Researcher: The target is porphobilinogen deaminase from Gammaproteobacteria: MRVTAERALNKHLNGGCQVPIACYAVLEGENLWLRGLVGDPDGGNLLTAEVRGPQRDATALGIQVAEELLEKGAGAILQKVYGEAGPQ

The starting antibody Fv, numbered sequentially along each chain, is: VH: QVQLKQSGPGLVQPSQSLSITCTVSGFSLTSYGVHWVRQSPGKGLEWLGVIWYDGDTSYNTPFTSRLSINKDNSKSQVFFKMNSLQSNDTAIYYCARDEVPSGGDFTYWGQGTLVTVSA VL: DILLTQSPVILSVSPGERVSFSCRASQSVAIFLHWYQQRTNGSPRLLIKYASQLVDGIPSRFSGSGSGTDFTLSINSVESEDIADYYCQQDMNNLFTFGAGTKLELK

Folding the sequences together gives this model.
């Protein structure tokens, strides 16, 4: 379940490309604690998002963290990495 | 403003129970967890447990048999209860808010409650 | 449990000096290492999160560095208000642990 959630987070943000994303999953009984981090390549701020939920929902939790990172501005960081082409 | 206010200090007899109420404001207990940490001369800062935003609890292993954390979301209160206190449980007890929804980087702390277990 | 070892136990410095606090973890905590200040009779105050991220409202003379097992908190010019105990804490897993602290005092 940890790997499934981490892969869903990476896939939702990357679209098949490399990005400065770190993700960490911890199992706690039937629950999963997932943390995602996106670093500004210019050495600026670190964007973080977290979620806790049932480990059977690992894919949805990964997508939820990815969407929170995008709401916090991860899209702008991704555009710096990819230029005007944007993430896919 | 986010605040956590704890009930006052206590003198507890050996083998008795400790109860502390943490009353929160500026945030909802349905959105954030509340953690408990104590500070003693023998063990320093020691994480005790948490009640999560959804009401689930997690306790540090040494305390699982005697610690109970509950809450009332509508009253913005978290209730800490620890049974069978001994002299080495003398400490300052803190409540602290997690960062959404589960991070352990604690920005907001209660003022602390000194608990003395008589010899 | 992940053991955090802080050194030295006491730092004695003059005002205006640079000071560094060490925290060493018994196993990797990646960047999940946070630093607190605690003044006499006060609650812990978060200074640095994720090893190096300065918390809003904390003076810029504080900085943090490191990853994995070796971490450093620095004050580039100590002020009298910085007299306190300093603690590191990890949340790499759900069994959070703290270091034993380093006391900062002025000569």
């Amino acid at each position: 379940m940890r790997v499934t959630a981490e892969r869903a987070l990476n896939k939702h943000l990357n679209g098949g490309c490399q990005v400065p994303i770190a993700c960490y999953a911890v199992l706690e009984g039937e629950n999963l604690w997932l943390r995602g981090l996106v670093g500004d390549p210019d050495g600026g701020n670190l964007l973080t998002a977290e979620v806790r939920g049932p480990q059977r929902d690992a894919t949805a939790l990964g997508i939820q963290v990815a969407e929170e990172l995008l709401e916090k501005g991860a899209g702008a960081i991704l555009q710096k990495v990819y230029g005007e082409a944007g993430p896919q | 403003q986010v605040q956590l206010k704890q009930s006052g200090p206590g003198l507890v007899q050996p083998s008795q129970s400790l109860s502390i109420t943490c009353t929160v404001s500026g945030f909802s207990l349905t959105s954030y967890g509340v953690h408990w940490v104590r500070q003693s001369p023998g063990k320093g800062l020691e994480w005790l447990g948490v009640i999560w935003y959804d009401g689930d609890t997690s306790y540090n292993t040494p305390f699982t048999s005697r610690l109970s954390i509950n809450k009332d979301n509508s009253k913005s209160q978290v209730f800490f209860k620890m049974n069978s206190l001994q002299s080495n449980d003398t400490a300052i007890y803190y409540c602290a808010r997690d960062e959404v929804p589960s991070g352990g980087d604690f920005t907001y702390w209660g003022q602390g409650t000194l608990v003395t277990v008589s010899a | 449990d992940i053991l955090l070892t802080q050194s030295p136990v006491i730092l004695s410095v003059s005002p205006g000096e640079r000071v560094s606090f060490s925290c060493r973890a018994s196993q990797s905590v990646a960047i999940f290492l946070h630093w607190y200040q605690q003044r006499t009779n006060g609650s812990p105050r978060l200074l640095i999160k994720y090893a190096s991220q300065l918390v809003d409202g904390i003076p810029s003379r504080f900085s943090g560095s490191g990853s994995g097992t070796d971490f450093t908190l620095s004050i580039n010019s100590v002020e009298s208000e910085d007299i306190a105990d300093y603690y590191c804490q990890q949340d790499m897993n759900n069994l959070f642990t703290f270091g034993a602290g380093t006391k900062l005092e002025l000569k």

Modeller: All structures and binding changes here are computed predictions of each variant's interface, not measurements.

Researcher: With H: and L: marking the antibody's heavy and light chains, what do H:W52->Y, H:P101->Y and H:G103->R do?

Modeller: H:W52 rests against target R52 and H:P101 against E50 and V51, while the H:G103 backbone hydrogen-bonds to E50. The mutant is a poorer predicted binder, with no reliable placement. Two bulkier residues may crowd CDR-H3.

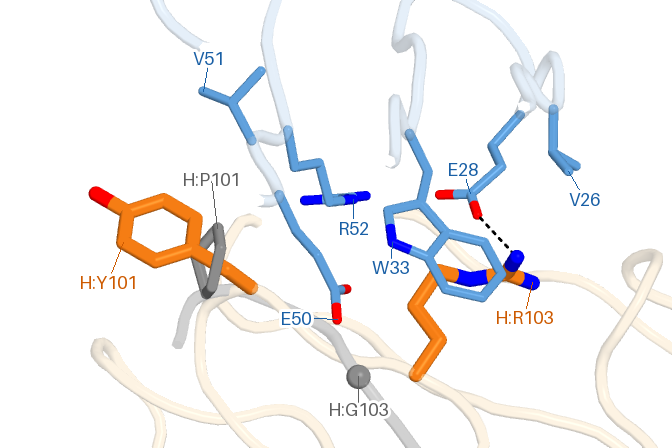
H:P101->Y and H:G103->R near target E50, V51 and R52, with old side chains gray, new ones orange and target residues blue. Only one of the repeated predictions is pictured each time, with dashes for its possible hydrogen bonds; some don't hold up in repeat predictions, and the text doesn't count them.

Researcher: What about H:V100->T, H:S102->D and H:G104->S in CDR-H3?

Modeller: H:V100 grazes target E50, H:S102 hydrogen-bonds to W33 and E50, and H:G104 has no lasting contact. The modelled interface improves, making this the working design. H:T100 hydrogen-bonds to E50, H:D102 lies against E50, V51 and R52, and H:S104 brushes W33. The threonine hydroxyl and an acid near R52 may outweigh lost H:Y53 and H:P101 contacts.

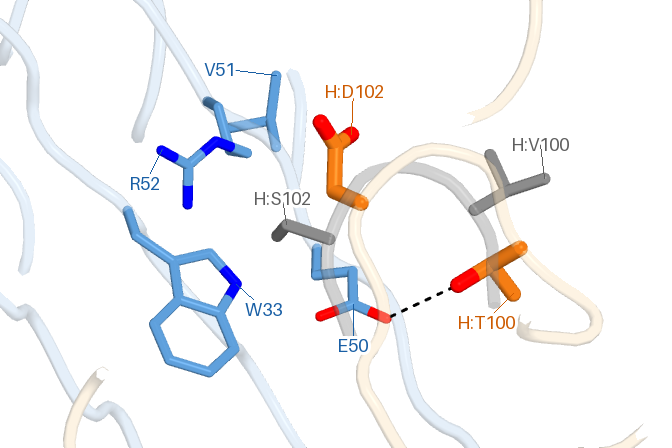
H:S102->D and H:V100->T beside target W33, E50, V51 and R52.

Researcher: And H:S104->V with L:Y50->L?

Modeller: H:S104 brushes target W33, and L:Y50 in CDR-L2 covers L46 and T48. The pair is predicted to destabilize the complex greatly. Its pose is uncertain, but leucine may not replace the ring's broad surface.

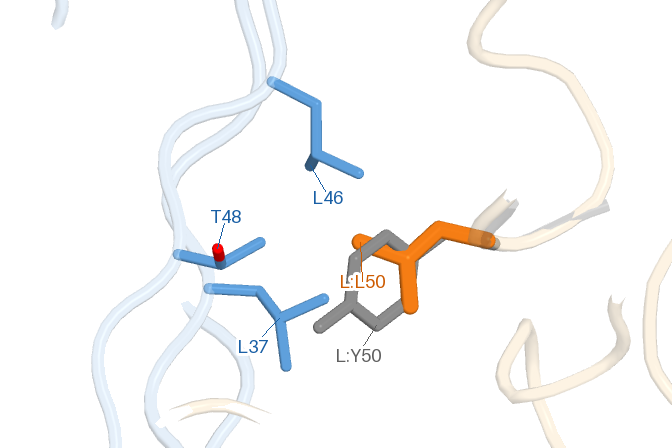
L:Y50->L overlaid on the earlier pose, near target L46 and T48.

Researcher: How do L:F32->L and L:Y50->G fare?

Modeller: L:F32 in CDR-L1 nestles against target Y24, R35 and L37, and L:Y50 against L46 and T48. Affinity is expected to fall sharply. No dependable pose emerges; removing both rings probably strips away packing.

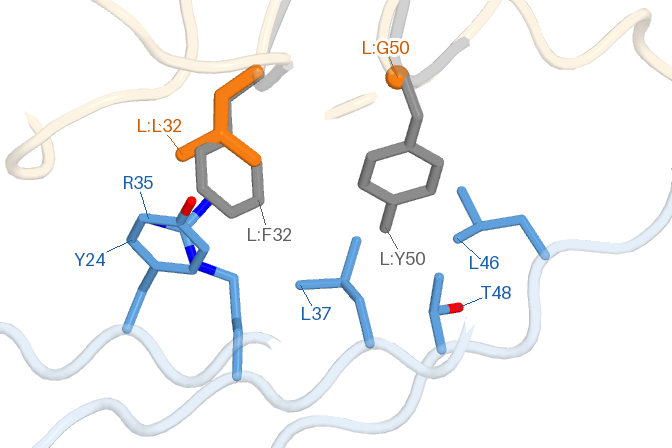
L:F32->L and L:Y50->G on the earlier pose, near target Y24, R35 and L46.

Researcher: What of H:T100->D with L:F96->W?

Modeller: H:T100 hydrogen-bonds to target E50, and L:F96 in CDR-L3 leans on W33. The modelled interface deteriorates severely. New contacts are unresolved, though aspartate could repel E50 and tryptophan could crowd W33.

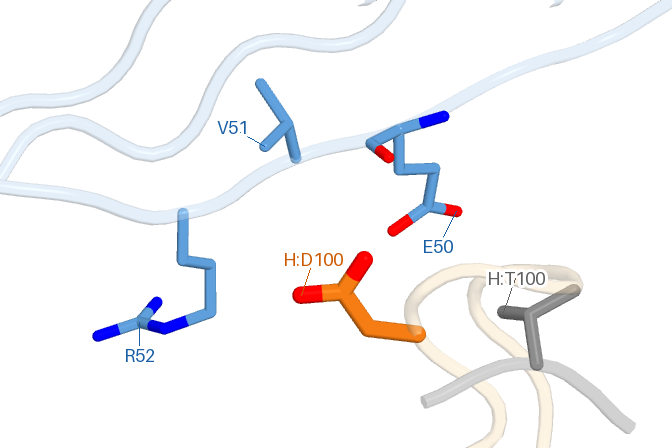
H:T100->D beside target E50, V51 and R52.

Researcher: And H:T100->P with H:D102->K?

Modeller: Both original residues meet target E50, and H:D102 also touches V51 and R52. This is predicted to be highly damaging, leaving no trustworthy pose. Proline lacks the bonding hydroxyl, and lysine may sit badly near R52.

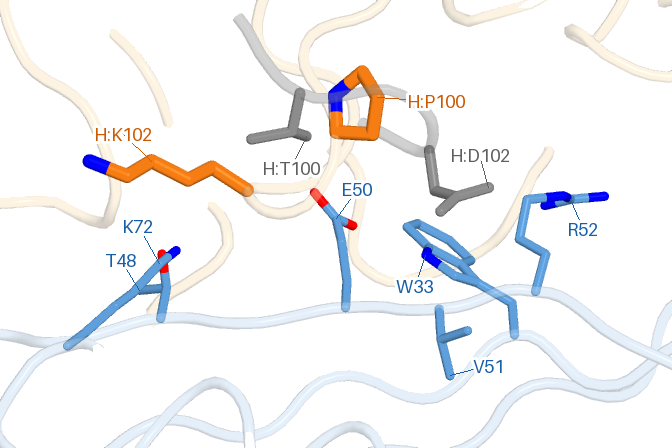
H:D102->K and H:T100->P on the earlier pose, near target E50 and R52.

Researcher: What happens with H:T100->H, H:S104->T and L:Y50->Q?

Modeller: H:T100 bonds to target E50, H:S104 skims W33, and L:Y50 covers L46 and T48. The mutant is a much poorer predicted binder. With three sites altered and no clear pose, the cause stays open.

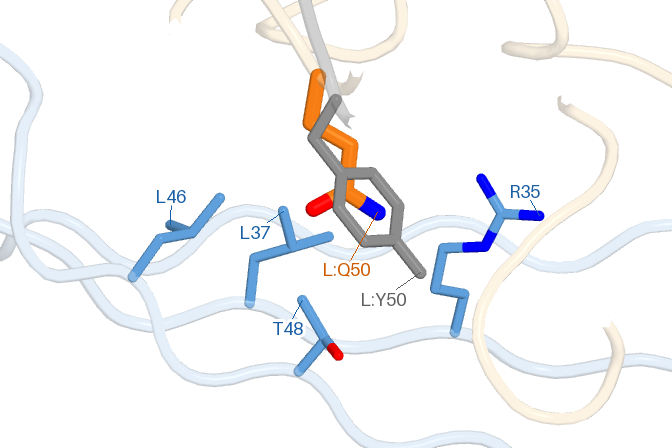
L:Y50->Q beside target L37, L46 and T48.

Researcher: How about H:S104->L with L:F32->I?

Modeller: The serine lightly touches target W33, and the ring meets Y24, R35 and L37. These edits are expected to reduce affinity greatly. Placement is uncertain; leucine may crowd CDR-H3, or branched isoleucine may fit worse than a flat ring.

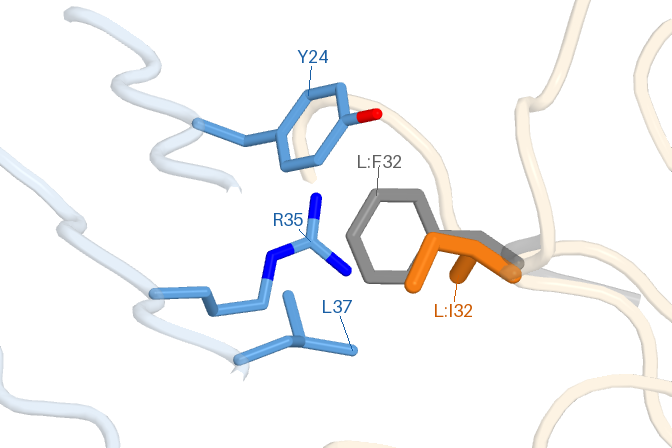
L:F32->I on the earlier pose, near target Y24, R35 and L37.

Researcher: And H:D102->S with L:I31->E?

Modeller: H:D102 lies along target E50 to R52, and L:I31 touches L37. Strong destabilization is predicted, without a credible pose. The starting design accommodates H:S102, so suspicion leans toward placing a charge beside hydrophobic L37.

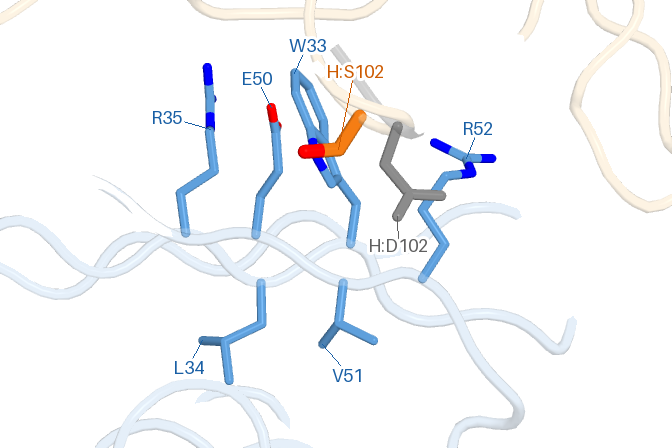
H:D102->S on the earlier pose, near target E50, V51 and R52.

Researcher: What do H:D102->K, L:A30->G and L:F96->V give?

Modeller: The old residues contact target E50 to R52, Y24 and W33, respectively. The modelled interface deteriorates badly, and the new contacts cannot be assigned. Charge reversal and reduced nonpolar surface could both contribute.

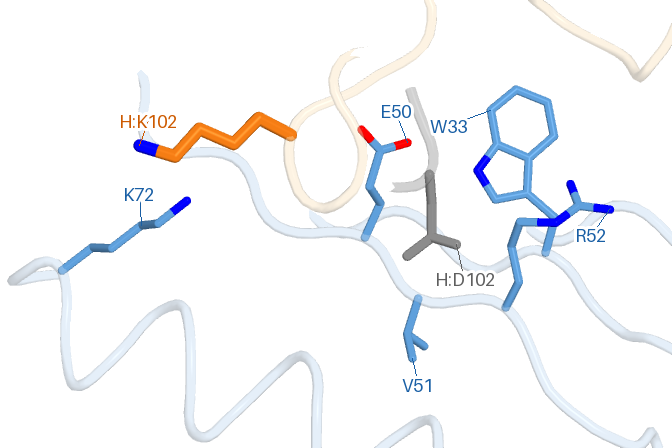
H:D102->K on the earlier pose, near target E50, R52 and K72.

Researcher: And H:D102->R with H:G103->E?

Modeller: H:D102 spans target E50 to R52, while H:G103 just reaches E50. The pair is predicted to be damaging. H:R102 touches only E50, and the H:E103 backbone hydrogen-bonds to it. Losing the V51 and R52 contacts may be the cost.

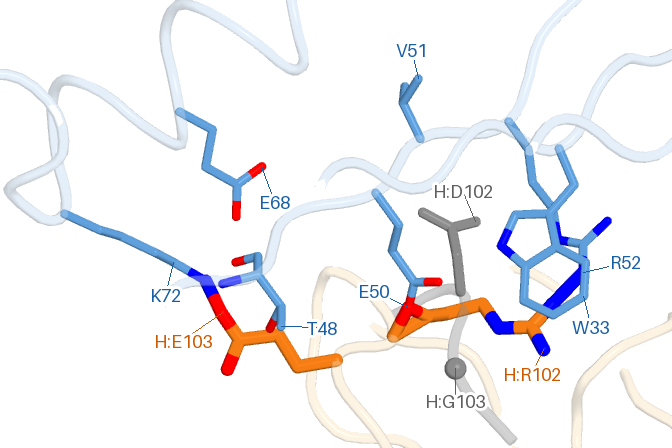
H:D102->R and H:G103->E beside target E50, V51 and R52.

Researcher: What about L:D91->W and L:N94->Y in CDR-L3?

Modeller: L:D91 holds target R35 through a salt bridge and a backbone hydrogen bond, and L:N94 hydrogen-bonds to E28. Predicted binding is far poorer. No pose is convincing; large rings plausibly disrupt these polar pairings, and tryptophan cannot form the bridge.

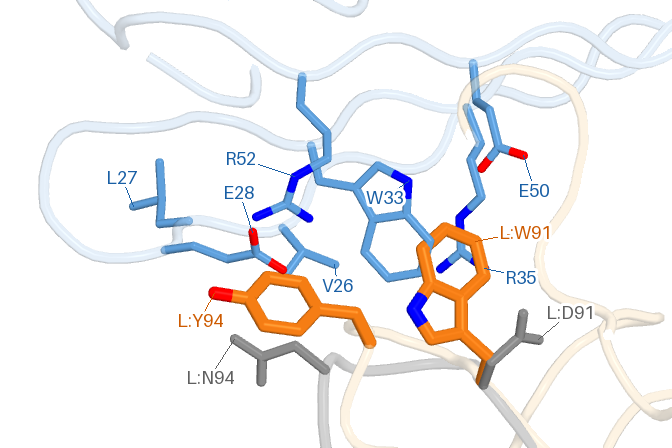
L:N94->Y and L:D91->W on the earlier pose, near target E28 and R35.

Researcher: And L:N94->S with L:F96->L?

Modeller: L:N94 touches and bonds to target E28, and L:F96 rests on W33. The pair is predicted to be advantageous and joins the working design. L:S94 keeps both E28 interactions, while L:L96 makes no persistent contact. The contacts do not explain the gain.

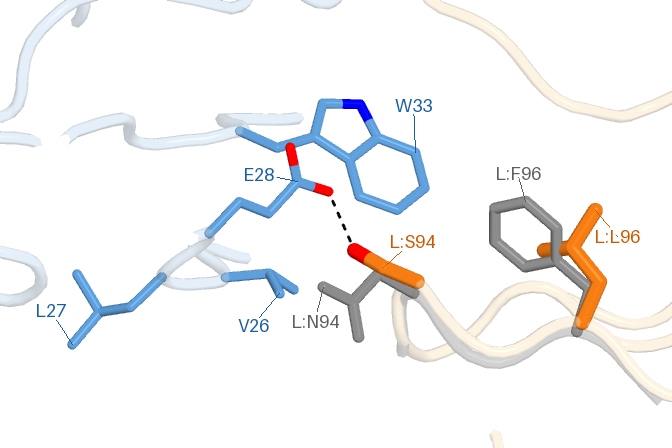
L:N94->S and L:F96->L beside target E28 and W33.

Researcher: How do H:Y53->I, L:F32->W and L:D91->A fare?

Modeller: H:Y53 grazes target R52, L:F32 meets Y24, R35 and L37, and L:D91 bridges to R35 and touches W33. The edits are expected to reduce affinity. H:I53 disengages, L:W32 misses L37, and L:A91 keeps only the backbone bond to R35. CDR-H3 gains backbone-mediated bonds to W33 and R52, but H:T100 loses its E50 bond and L:Y50 leaves L46. The missing salt bridge probably contributes.

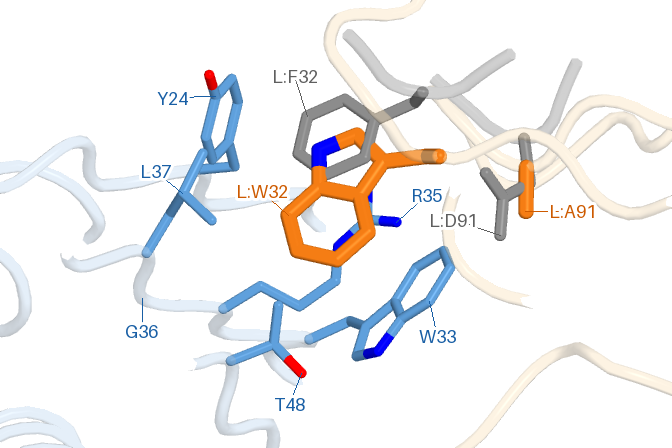
L:F32->W and L:D91->A beside target Y24, R35 and L37.

Researcher: What of L:F32->V with L:D91->P?

Modeller: Both original residues engage target R35, one by packing and one by charge and a backbone bond. The mutant is predicted to destabilize the complex severely. Its geometry is unclear, but R35 presumably loses both the ring and its counter-charge.

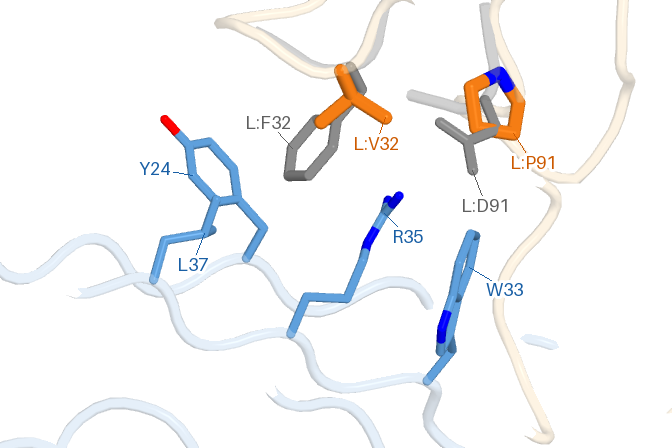
L:F32->V and L:D91->P on the earlier pose, near target Y24, W33 and R35.

Researcher: And H:D105->V with L:I31->L?

Modeller: H:D105 sits near the likewise negative target E50, and L:I31 touches L37. The pair is expected to enhance affinity and enters the working design. H:V105 has no stable contact, L:L31 reaches both L37 and L46, and H:D102 no longer rests against E50. Less repulsion and wider hydrophobic packing may both help.

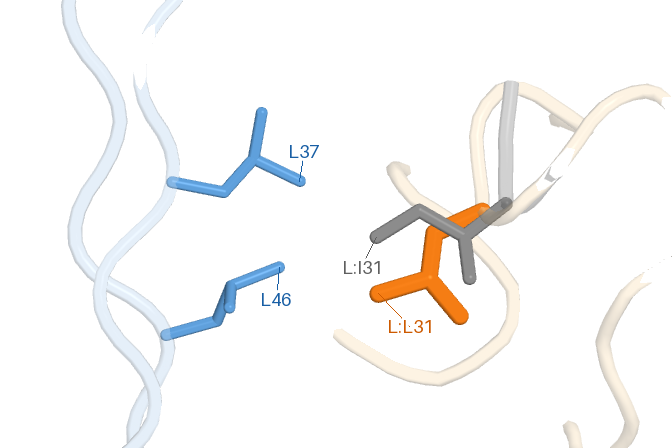
L:I31->L beside target L37 and L46.

Researcher: Which design is best overall?

Modeller: The one carrying H:V100->T, H:S102->D, H:G104->S, H:D105->V, L:I31->L, L:N94->S and L:F96->L. It is a far better predicted binder than the start, with moderate confidence in its interface: VH: QVQLKQSGPGLVQPSQSLSITCTVSGFSLTSYGVHWVRQSPGKGLEWLGVIWYDGDTSYNTPFTSRLSINKDNSKSQVFFKMNSLQSNDTAIYYCARDETPDGSVFTYWGQGTLVTVSA VL: DILLTQSPVILSVSPGERVSFSCRASQSVALFLHWYQQRTNGSPRLLIKYASQLVDGIPSRFSGSGSGTDFTLSINSVESEDIADYYCQQDMNSLLTFGAGTKLELK

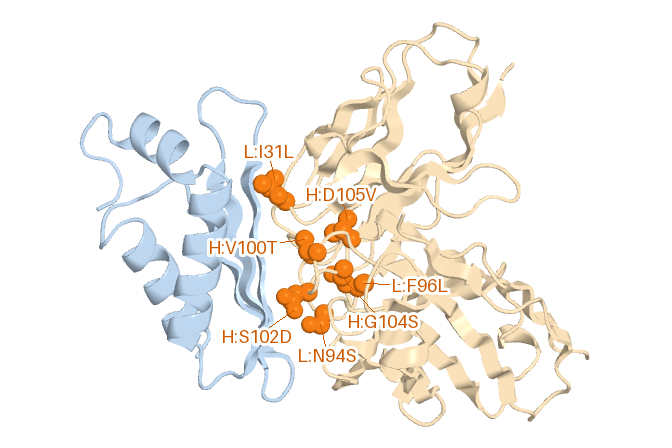
The final complex, with the target pale blue, the binder pale orange and changed side chains as orange spheres.

Researcher: What does this target want from a binder?

Modeller: The edits come in groups, so individual preferences are inferred. The predictions favor rings at L:F32 and L:Y50 and nonpolar L:L31 over the target strands bearing Y24, L37, L46 and T48. They also favor acidic L:D91 against R35, a small hydrogen-bonding L:S94 at E28, a neutral hydroxyl at H:T100 for E50, and H:D102 alongside V51 and R52. Unchanged residues support these: H:W52 on R52, L:A30 and L:M92 on Y24, and L:Q53 bonding to the G44 and L46 backbone.

The predictions argue against replacing those two light-chain rings, breaking the R35 salt bridge, putting positive charge at H:102, enlarging H:S104, or placing acids at H:100, H:105 or L:31.